Designing a nanobody against an SH2 domain-containing protein

The target, an SH2 domain-containing protein from Percomorphaceae: MGTFLPGSMDREGVLVQSIYFGRIGSEETERLLERFGHDGSFLLRDSETVQGAFCLCVRKTPFVHTYRLVHSADGWCLQDLRVRPQRFRTLETLIETYRRSTASDVGIVPFTDPLDKTQLQNNLEFVYMEVSSSSSNGSVC

The starting binder, a nanobody: QVQLQESGGGLVQAGGSLRLSCAASGSIADADMVTWYRQAPGKQREWVATMFLGGFILYASSVEGRFTLSRDNAKNTVYLQMNSLKPEDTAVYYCNLNRNFRDYWGQGTQVTVSS

Folding the sequences together gives this model.
């Protein structure tokens, strides 16, 4: 097993690729999860404060809960004082393990629905619906 | 490895327009993200806009409605059309391409908007 070799150990699966939004900030994360998500929707972005770390961001209204994922010699870990430490070889395994768990089992907000960046649309439908709602006919969208 | 080169910057009066280009040395068709950042003197680098794999585009609120991100896969080039420019848009603009969790950066192009 070659640990951390380029192209073999740094390659994550399709799930991680689909939910990774790069260096967007917390405001953009909240906008994305509010517009396109629902409670349980989640995405991955760069940590703004820890080089090489990522933030797993989970919607549970009225908040977006953010968990830092850090890498060490022993693998990836979710960095939270309330969560029992556990190490994973890949981000995908970490995410899938906690995704199958309930909040009562591990102390994190449940996340179920990956926000897949390849399935998002440029708001033609939302713009149309928002204009219709703003005509003030009393209907709720 | 992909190399990026920005161009199209310059001096323009407020209210004017510029189109920045980011030419890639290889294919951009399957990039996970293509991003423009900008950095004004003495300030931290600011995210401007990202095009995600699949074509979804997200803009910073400060530029939405004025800037348009697009690409031409045949030319391996990304464009940032900047309209209704303001002095606050003065910065060095950087192109970034992310593929498989790796970032590739251009050298930047200066945009100066005079009042």
């Amino acid at each position: 097993m070659g640990t951390f070799l380029p192209g073999s150990m740094d390659r994550e699966g399709v799930l991680v690729q689909s939910i990774y939004f790069g260096r967007i900030g917390s405001e953009e994360t909240e906008r994305l999860l509010e517009r396109f998500g629902h409670d349980g929707s989640f995405l991955l972005r760069d940590s703004e404060t820890v080089q090489g770390a990522f933030c797993l961001c989970v919607r549970k209204t009225p908040f977006v809960h953010t968990y830092r994922l850090v890498h060490s010699a022993d693998g990836w870990c979710l960095q939270d004082l309330r969560v029992r430490p556990q190490r994973f070889r890949t981000l995908e395994t970490l995410i899938e393990t906690y995704r199958r768990s309930t909040a009562s089992d591990v102390g994190i907000v449940p996340f179920t629905d990956p926000l897949d960046k390849t399935q998002l649309q440029n708001n033609l439908e939302f713009v149309y619906m928002e204009v219709s709602s703003s005509s003030s006919n009393g209907s709720v969208c | 490895q992909v190399q990026l080169q920005e161009s199209g910057g310059g001096l323009v009066q407020a209210g004017g327009s510029l189109r920045l280009s980011c030419a890639a040395s290889g294919s951009i068709a399957d990039a996970d993200m293509v991003t423009w950042y900008r950095q004004a003197p003495g300030k931290q680098r600011e995210w401007v806009a990202t095009m995600f794999l699949g074509g979804f585009i997200l803009y910073a609120s400060s530029v939405e409605g004025r800037f348009t991100l697009s690409r031409d896969n045949a030319k391996n080039t990304v464009y940032l059309q900047m309209n209704s420019l303001k002095p606050e848009d003065t910065a060095v603009y950087y192109c970034n391409l992310n593929r498989n969790f790796r970032d590739y950066w251009g050298q930047g192009t200066q945009v100066t908007v005079s009042s």

The binder's CDR2 lies against the target's helical E28, R31, L32 and F36 and reaches F21 and the stretch from K117 to N122. CDR1 and CDR3 meet the target around its loop residue Y20. Numbering is sequential along each chain and follows no antibody scheme. All structures and binding effects here are computed, not measured.

1. Problem: Is the F52W variant predicted to be a better binder than the starting design? Solution: Yes, predicted better. In CDR2, phenylalanine rests on target F21 and K117. Tryptophan keeps both, reaches I24 and L32, and hydrogen bonds to the backbone of F21. Its broader ring and its NH donor plausibly explain the gain. This variant becomes the running best.

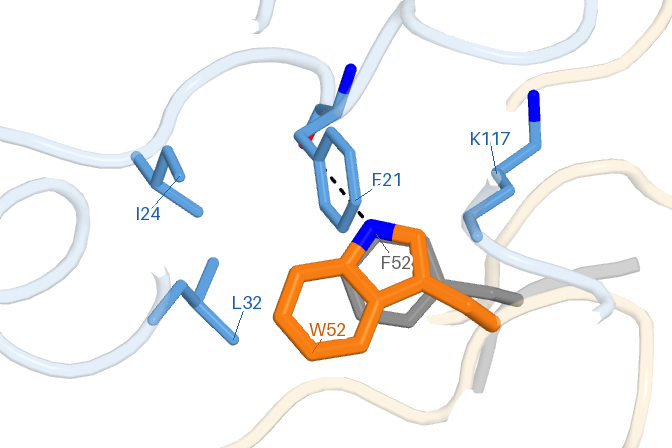
F52W, with the old side chain in gray, the new one in orange, and target F21, I24, L32 and K117 in blue. These views use one predicted model apiece and draw its polar contacts as dashes; only those that persist from model to model count as bonds in the text.

2. Problem: Label the variant with M33Q, L53Y and F56Y as a predicted gain, loss or neutral for binding. Solution: A large loss. In the running best, CDR1's M33 lies on target Y20 to G22, while CDR2's L53 meets target T118 and its F56 covers a patch including target L32, F36 and L120. The variant cannot be placed reliably, so contacts cannot explain the loss. The swaps are dropped.

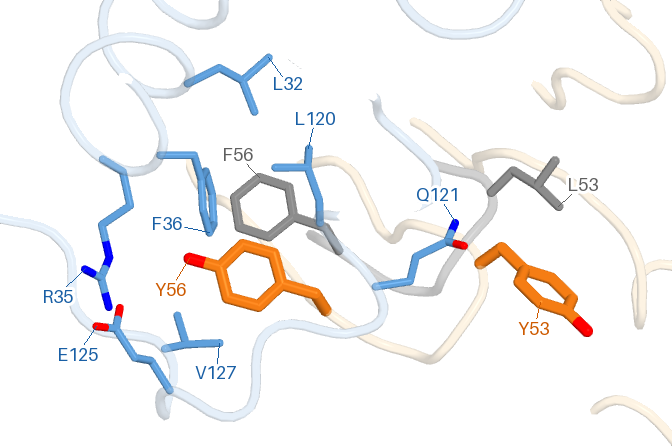
F56Y and L53Y, with target residues including L32, R35, F36 and L120.

3. Problem: True or false: the D103N variant is expected to outperform the running best. Solution: False, the two are expected to tie. In CDR3, aspartate forms a salt bridge with target R23 but sits near the negative D46. Asparagine only grazes target G2 and D46. Losing an attraction and a repulsion together may cancel out. The binder keeps D103.

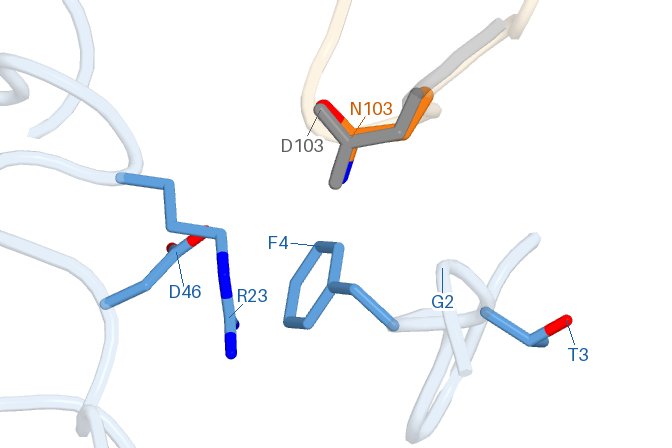
D103N, with target residues including G2, R23 and D46.

4. Problem: After F56V and L58M, is the binder predicted to bind more or less avidly? Solution: More avidly, it seems. At binder position 56, valine keeps target F36 and L120 while giving up L32, R35 and N122. At 58, methionine touches target E28, R31 and L32, as leucine does. A small hydrophobic side chain appears sufficient at 56, though neither swap can be credited alone. Both enter the running best.

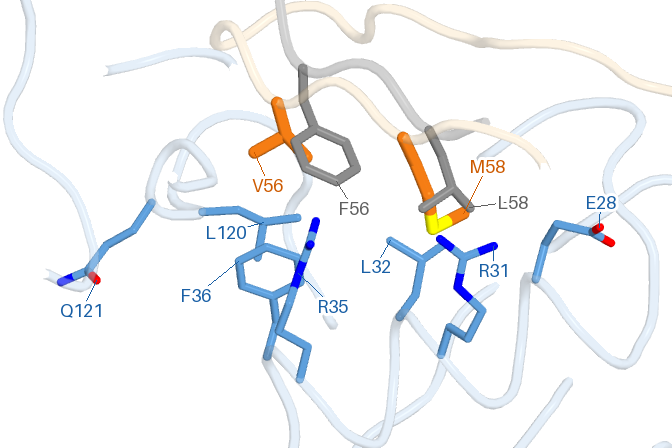
F56V and L58M, with target residues including E28, R31, L32, F36 and L120.

5. Problem: Is predicted binding preserved in the W52Y variant? Solution: No, it is sharply reduced. Tyrosine stays on target F21 and L32, trades K117 for L120, and hydrogen bonds to E28 instead of the F21 backbone. The binder shifts, its M33 leaving target Y20 and G22 and its M58 leaving target E28. In this setting the new contacts apparently fail to repay those lost. W52 stays.

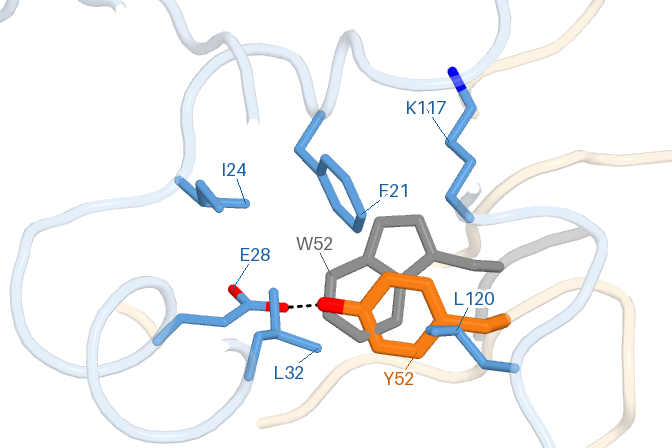
W52Y, with target residues including F21, E28, K117 and L120.

6. Problem: Is a gain, a loss or no change predicted from W52F with L53I? Solution: A large loss. Isoleucine meets target T118 just as leucine does. Phenylalanine keeps target F21, L32 and K117 and adds L120, but has no donor for the F21 backbone, and the binder shifts again. The missing hydrogen bond is a likely cause, consistent with round 1, although L53I may contribute. Neither swap is kept.

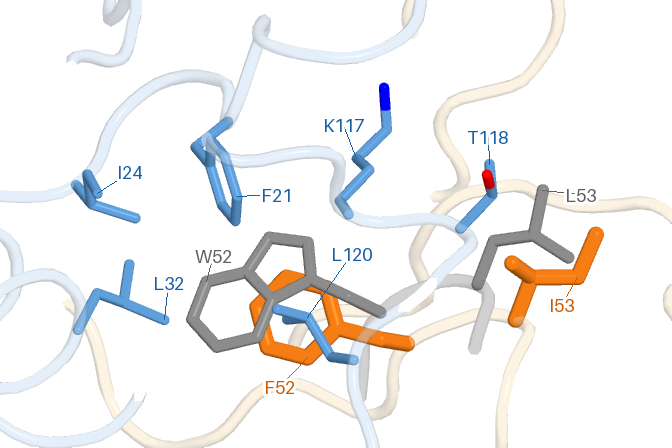
W52F and L53I, with target residues including F21, L32, K117 and T118.

7. Problem: Is the M58H variant predicted to be the better binder here? Solution: No, predicted far worse. Methionine lies along target E28, R31 and L32, whereas the histidine variant finds no dependable docking position. A stiff, polar ring may suit this helix face less than a flexible hydrophobic chain, but there are no contacts to confirm it. The running best stands.

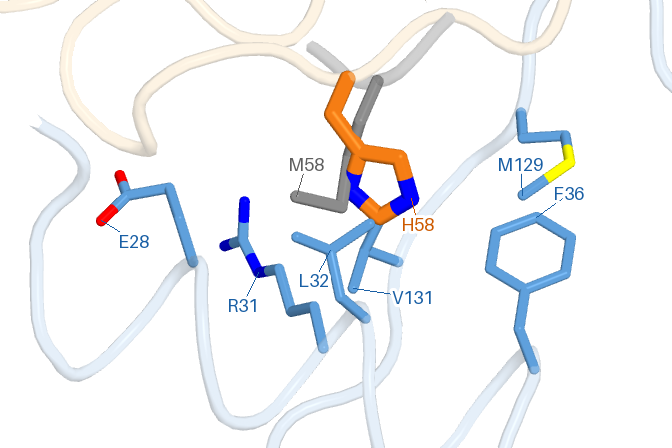
M58H, with target residues including E28, R31, L32 and F36.

8. Problem: Label the variant with M33Q, W52Y and M58L as gain, loss or neutral for modelled binding. Solution: Gain. Where binder M33 simply lies on the target loop, Q33 hydrogen bonds to the backbone of target F21. Binder Y52 gives up tryptophan's bond to that backbone and bonds to target E28, as do binder W47 and T50 in the shifted pose. Binder L58 leaves target E28, keeps R31 and L32, and adds R35 and F36. Since W52Y alone loses in round 5, the swaps seem to cooperate, perhaps because glutamine takes over the backbone bond. All three enter the running best.

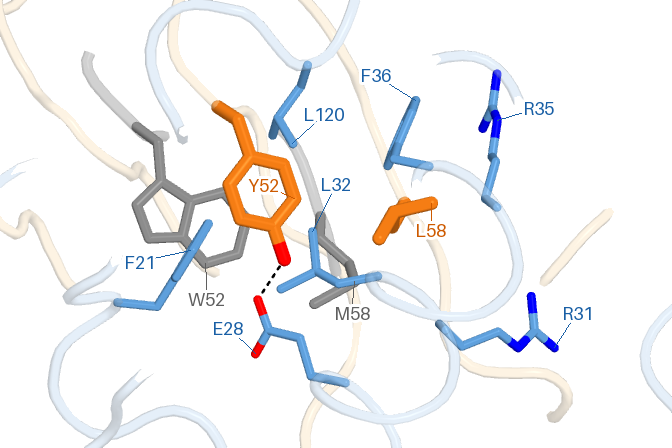
W52Y and M58L, with target residues including F21, E28, L32, R35 and F36.

9. Problem: True or false: with G54H and N98R, the binder is predicted to outperform the running best. Solution: False, a tie is predicted. In CDR2, G54 hardly reaches target Q121, while histidine hydrogen bonds to the backbone of target T118. In CDR3, N98 has no lasting contact, while arginine bonds to target Y20 and rests on G22. However, binder D103 loses its salt bridge to target R23, which may offset the additions. Neither swap is kept.

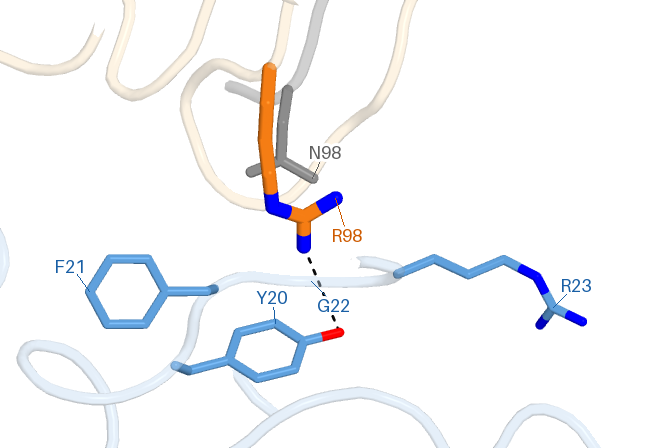
N98R, with target Y20, F21, G22 and R23.

10. Problem: After Q33R and Y52F, is the binder expected to bind more or less avidly? Solution: Far less avidly, it seems. Arginine retains glutamine's bond to the backbone of target F21 but no longer nestles against that residue. Phenylalanine keeps target F21, L32 and L120 and loses E28. Binder D32 also loses its salt bridge to target K117. The missing hydroxyl is a suspect, but this round cannot separate the swaps, and both are dropped.

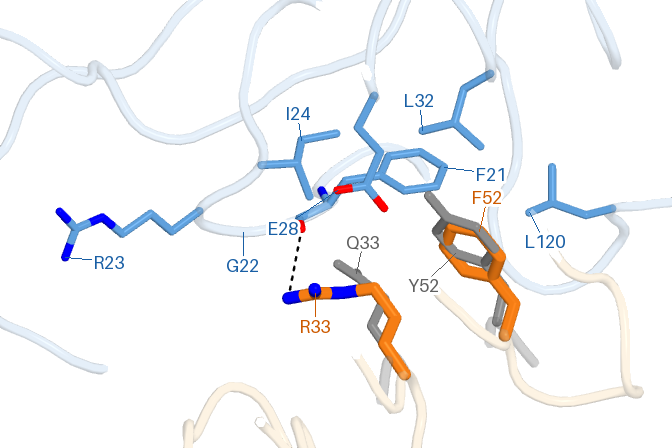
Y52F and Q33R, with target residues including F21, E28, L32 and L120.

11. Problem: Is computed binding preserved in the T50K variant? Solution: No, it is greatly reduced. This CDR2 threonine hydrogen bonds to target E28. Lysine might seem a natural partner for that acid, yet it lies against target I24, and the binder docks differently. The long chain probably does not fit where the short one does. T50 stays.

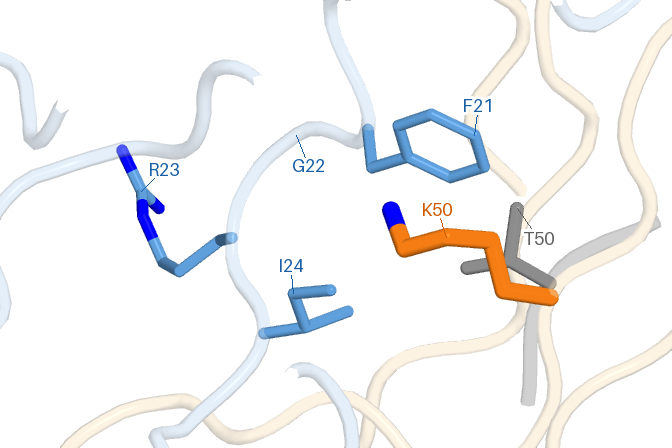
T50K, with the old binder laid onto the new pose beside target F21, G22, R23 and I24.

12. Problem: Gain, loss or no change in predicted binding from T50Y, L53R and I57L? Solution: A large loss. Beforehand, binder T50 bonds to target E28, binder L53 leans on target K117 and T118, and binder I57 just brushes target R35. The variant has no trustworthy pose. Crowding at 50 or a positive charge beside target K117 could be responsible, but both are conjecture. The running best stands.

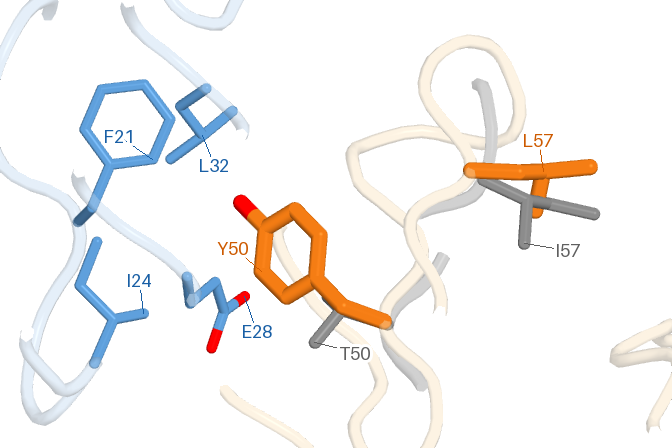
T50Y and I57L, with the variant laid onto the earlier design's pose beside target F21, I24, E28 and L32.

13. Problem: Is the Y59M variant predicted to be the better binder? Solution: No, predicted comparable. This CDR2 position hydrogen bonds to target R31 through its own backbone, and does so with either residue. That is probably why the side chain matters little here. Y59 stays.

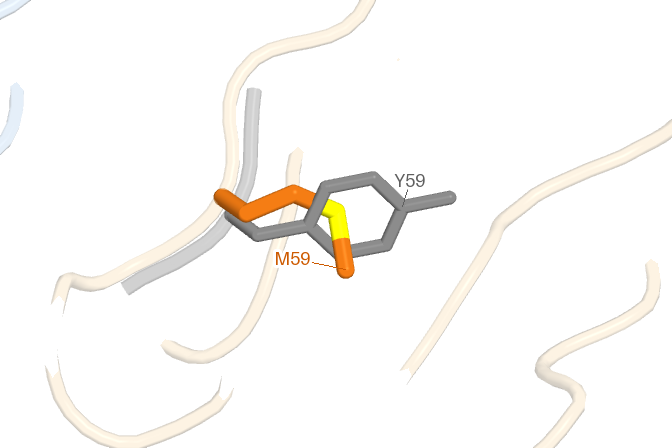
Y59M, with no target residue near enough to be drawn.

14. Problem: Label the Y52F variant as gain, loss or neutral for predicted binding. Solution: A large loss. Only a hydroxyl is removed. The ring still meets target F21, L32 and L120, but its contact and hydrogen bond with E28 disappear. Binder D32 loses its salt bridge to target K117, and binder L53 parts from target K117 and T118. The hydroxyl thus appears to anchor the ring and steady nearby contacts. Y52 stays.

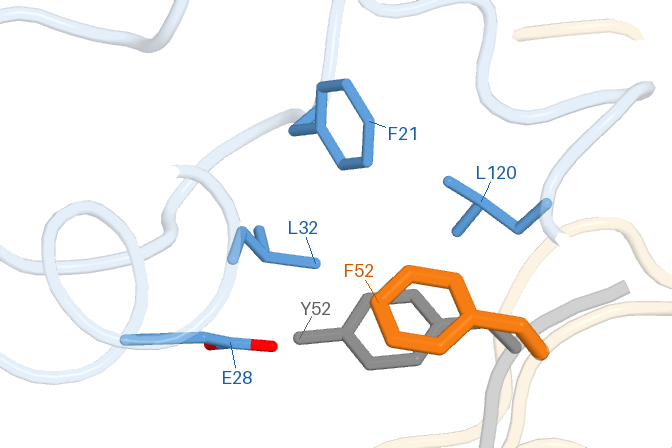
Y52F, with target F21, E28, L32 and L120.

15. Problem: True or false: the variant with L53D and N98Y is expected to outperform the running best. Solution: False, it is expected to underperform. Leucine lies against target K117 and T118, whereas aspartate scarcely reaches K117 despite its opposite charge. Tyrosine gives the previously unengaged binder position 98 a contact with target G22. Lost packing at 53 may outweigh this, though neither swap is tested alone. Both are dropped.

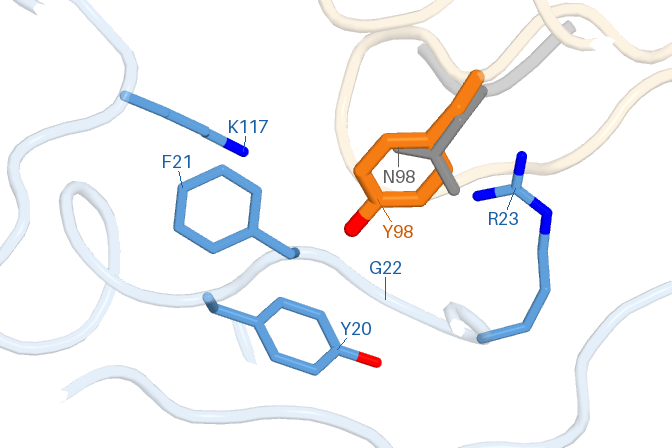
N98Y, with target residues including Y20, G22 and K117.

16. Problem: After Y52F and N98R, does the modelled binder bind more or less avidly? Solution: Much less avidly, it seems. Phenylalanine keeps target F21 and L32 but loses E28 and L120, and the pose shifts. Arginine, unlike asparagine, reaches target G22, but lacks the Y20 bond seen in round 9. Y52F alone produces a large loss in round 14, so it is the likely cause. The running best stands.

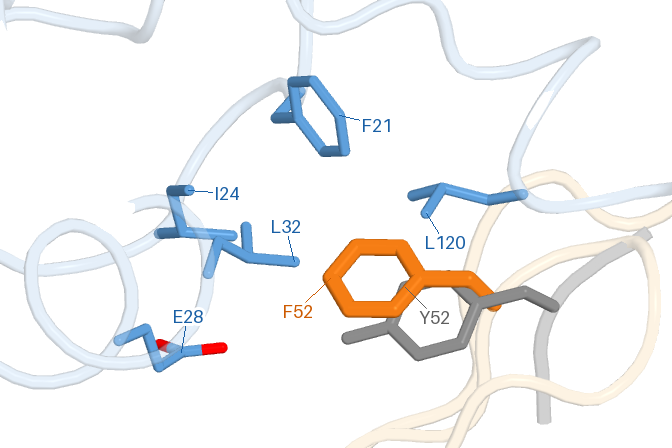
Y52F, with target F21, I24, E28, L32 and L120.

17. Problem: Gain, loss or no change in computed binding from G54S and L58P? Solution: A large loss. Binder G54 only skims target Q121, but binder L58 sits against target R31, L32, R35 and F36. No reliable complex emerges for the variant. Proline may remove that packing and distort the CDR2 backbone, and serine may restrict a turn, but no contacts settle the matter. Neither swap is kept.

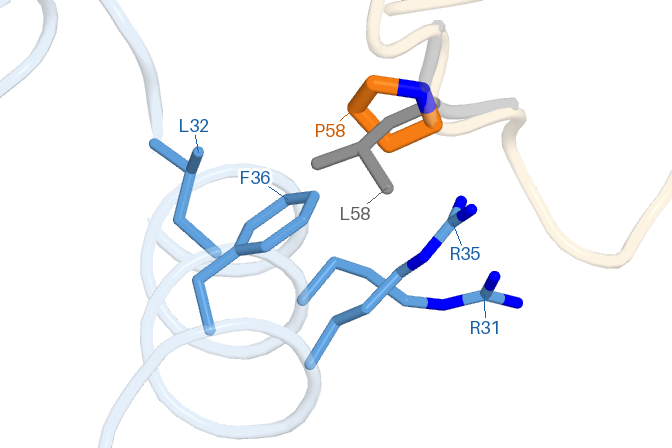
L58P, with the variant laid onto the earlier design's pose beside target R31, L32, R35 and F36.

The overall best is the design from round 8, predicted to bind far better than the start, with a confidently modelled interface. It carries M33Q, F52Y and F56V, with position 58 back at leucine.

Its sequence: QVQLQESGGGLVQAGGSLRLSCAASGSIADADQVTWYRQAPGKQREWVATMYLGGVILYASSVEGRFTLSRDNAKNTVYLQMNSLKPEDTAVYYCNLNRNFRDYWGQGTQVTVSS

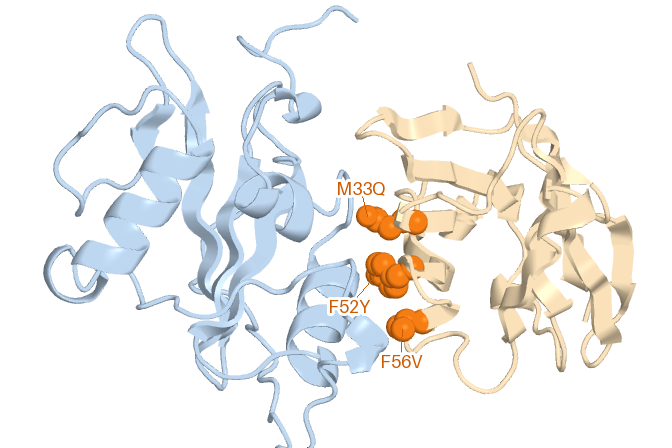
The whole final complex, with the target in pale blue, the binder in pale orange, and side chains that differ from the start as orange spheres.

What, then, does this target want? The predictions favor an interface centred on CDR2, with an aromatic side chain at binder position 52 that covers target F21 and L32 and also donates a hydrogen bond. Tryptophan serves by bonding to the F21 backbone. Tyrosine bonds to target E28 and is favored alongside binder Q33 and L58, but not alongside M33 and M58. In the best design, the binder's Q33 holds the target's F21 backbone, while its W47 and small, polar T50 also engage target E28.

Around this centre, the predictions favor aliphatic binder side chains: leucine at 53 against target K117 and T118, valine at 56 against target F36 and L120, and leucine or methionine at 58 along the helix bearing target L32. They tolerate the binder swaps Y59M and D103N, and show no net benefit from variants adding contacts at 54 and 98. They disfavor phenylalanine at 52, lysine at 50 and histidine at 58. Charged residues at 53, tyrosine at 50 and proline at 58 also look best avoided, though that evidence comes only from combined swaps.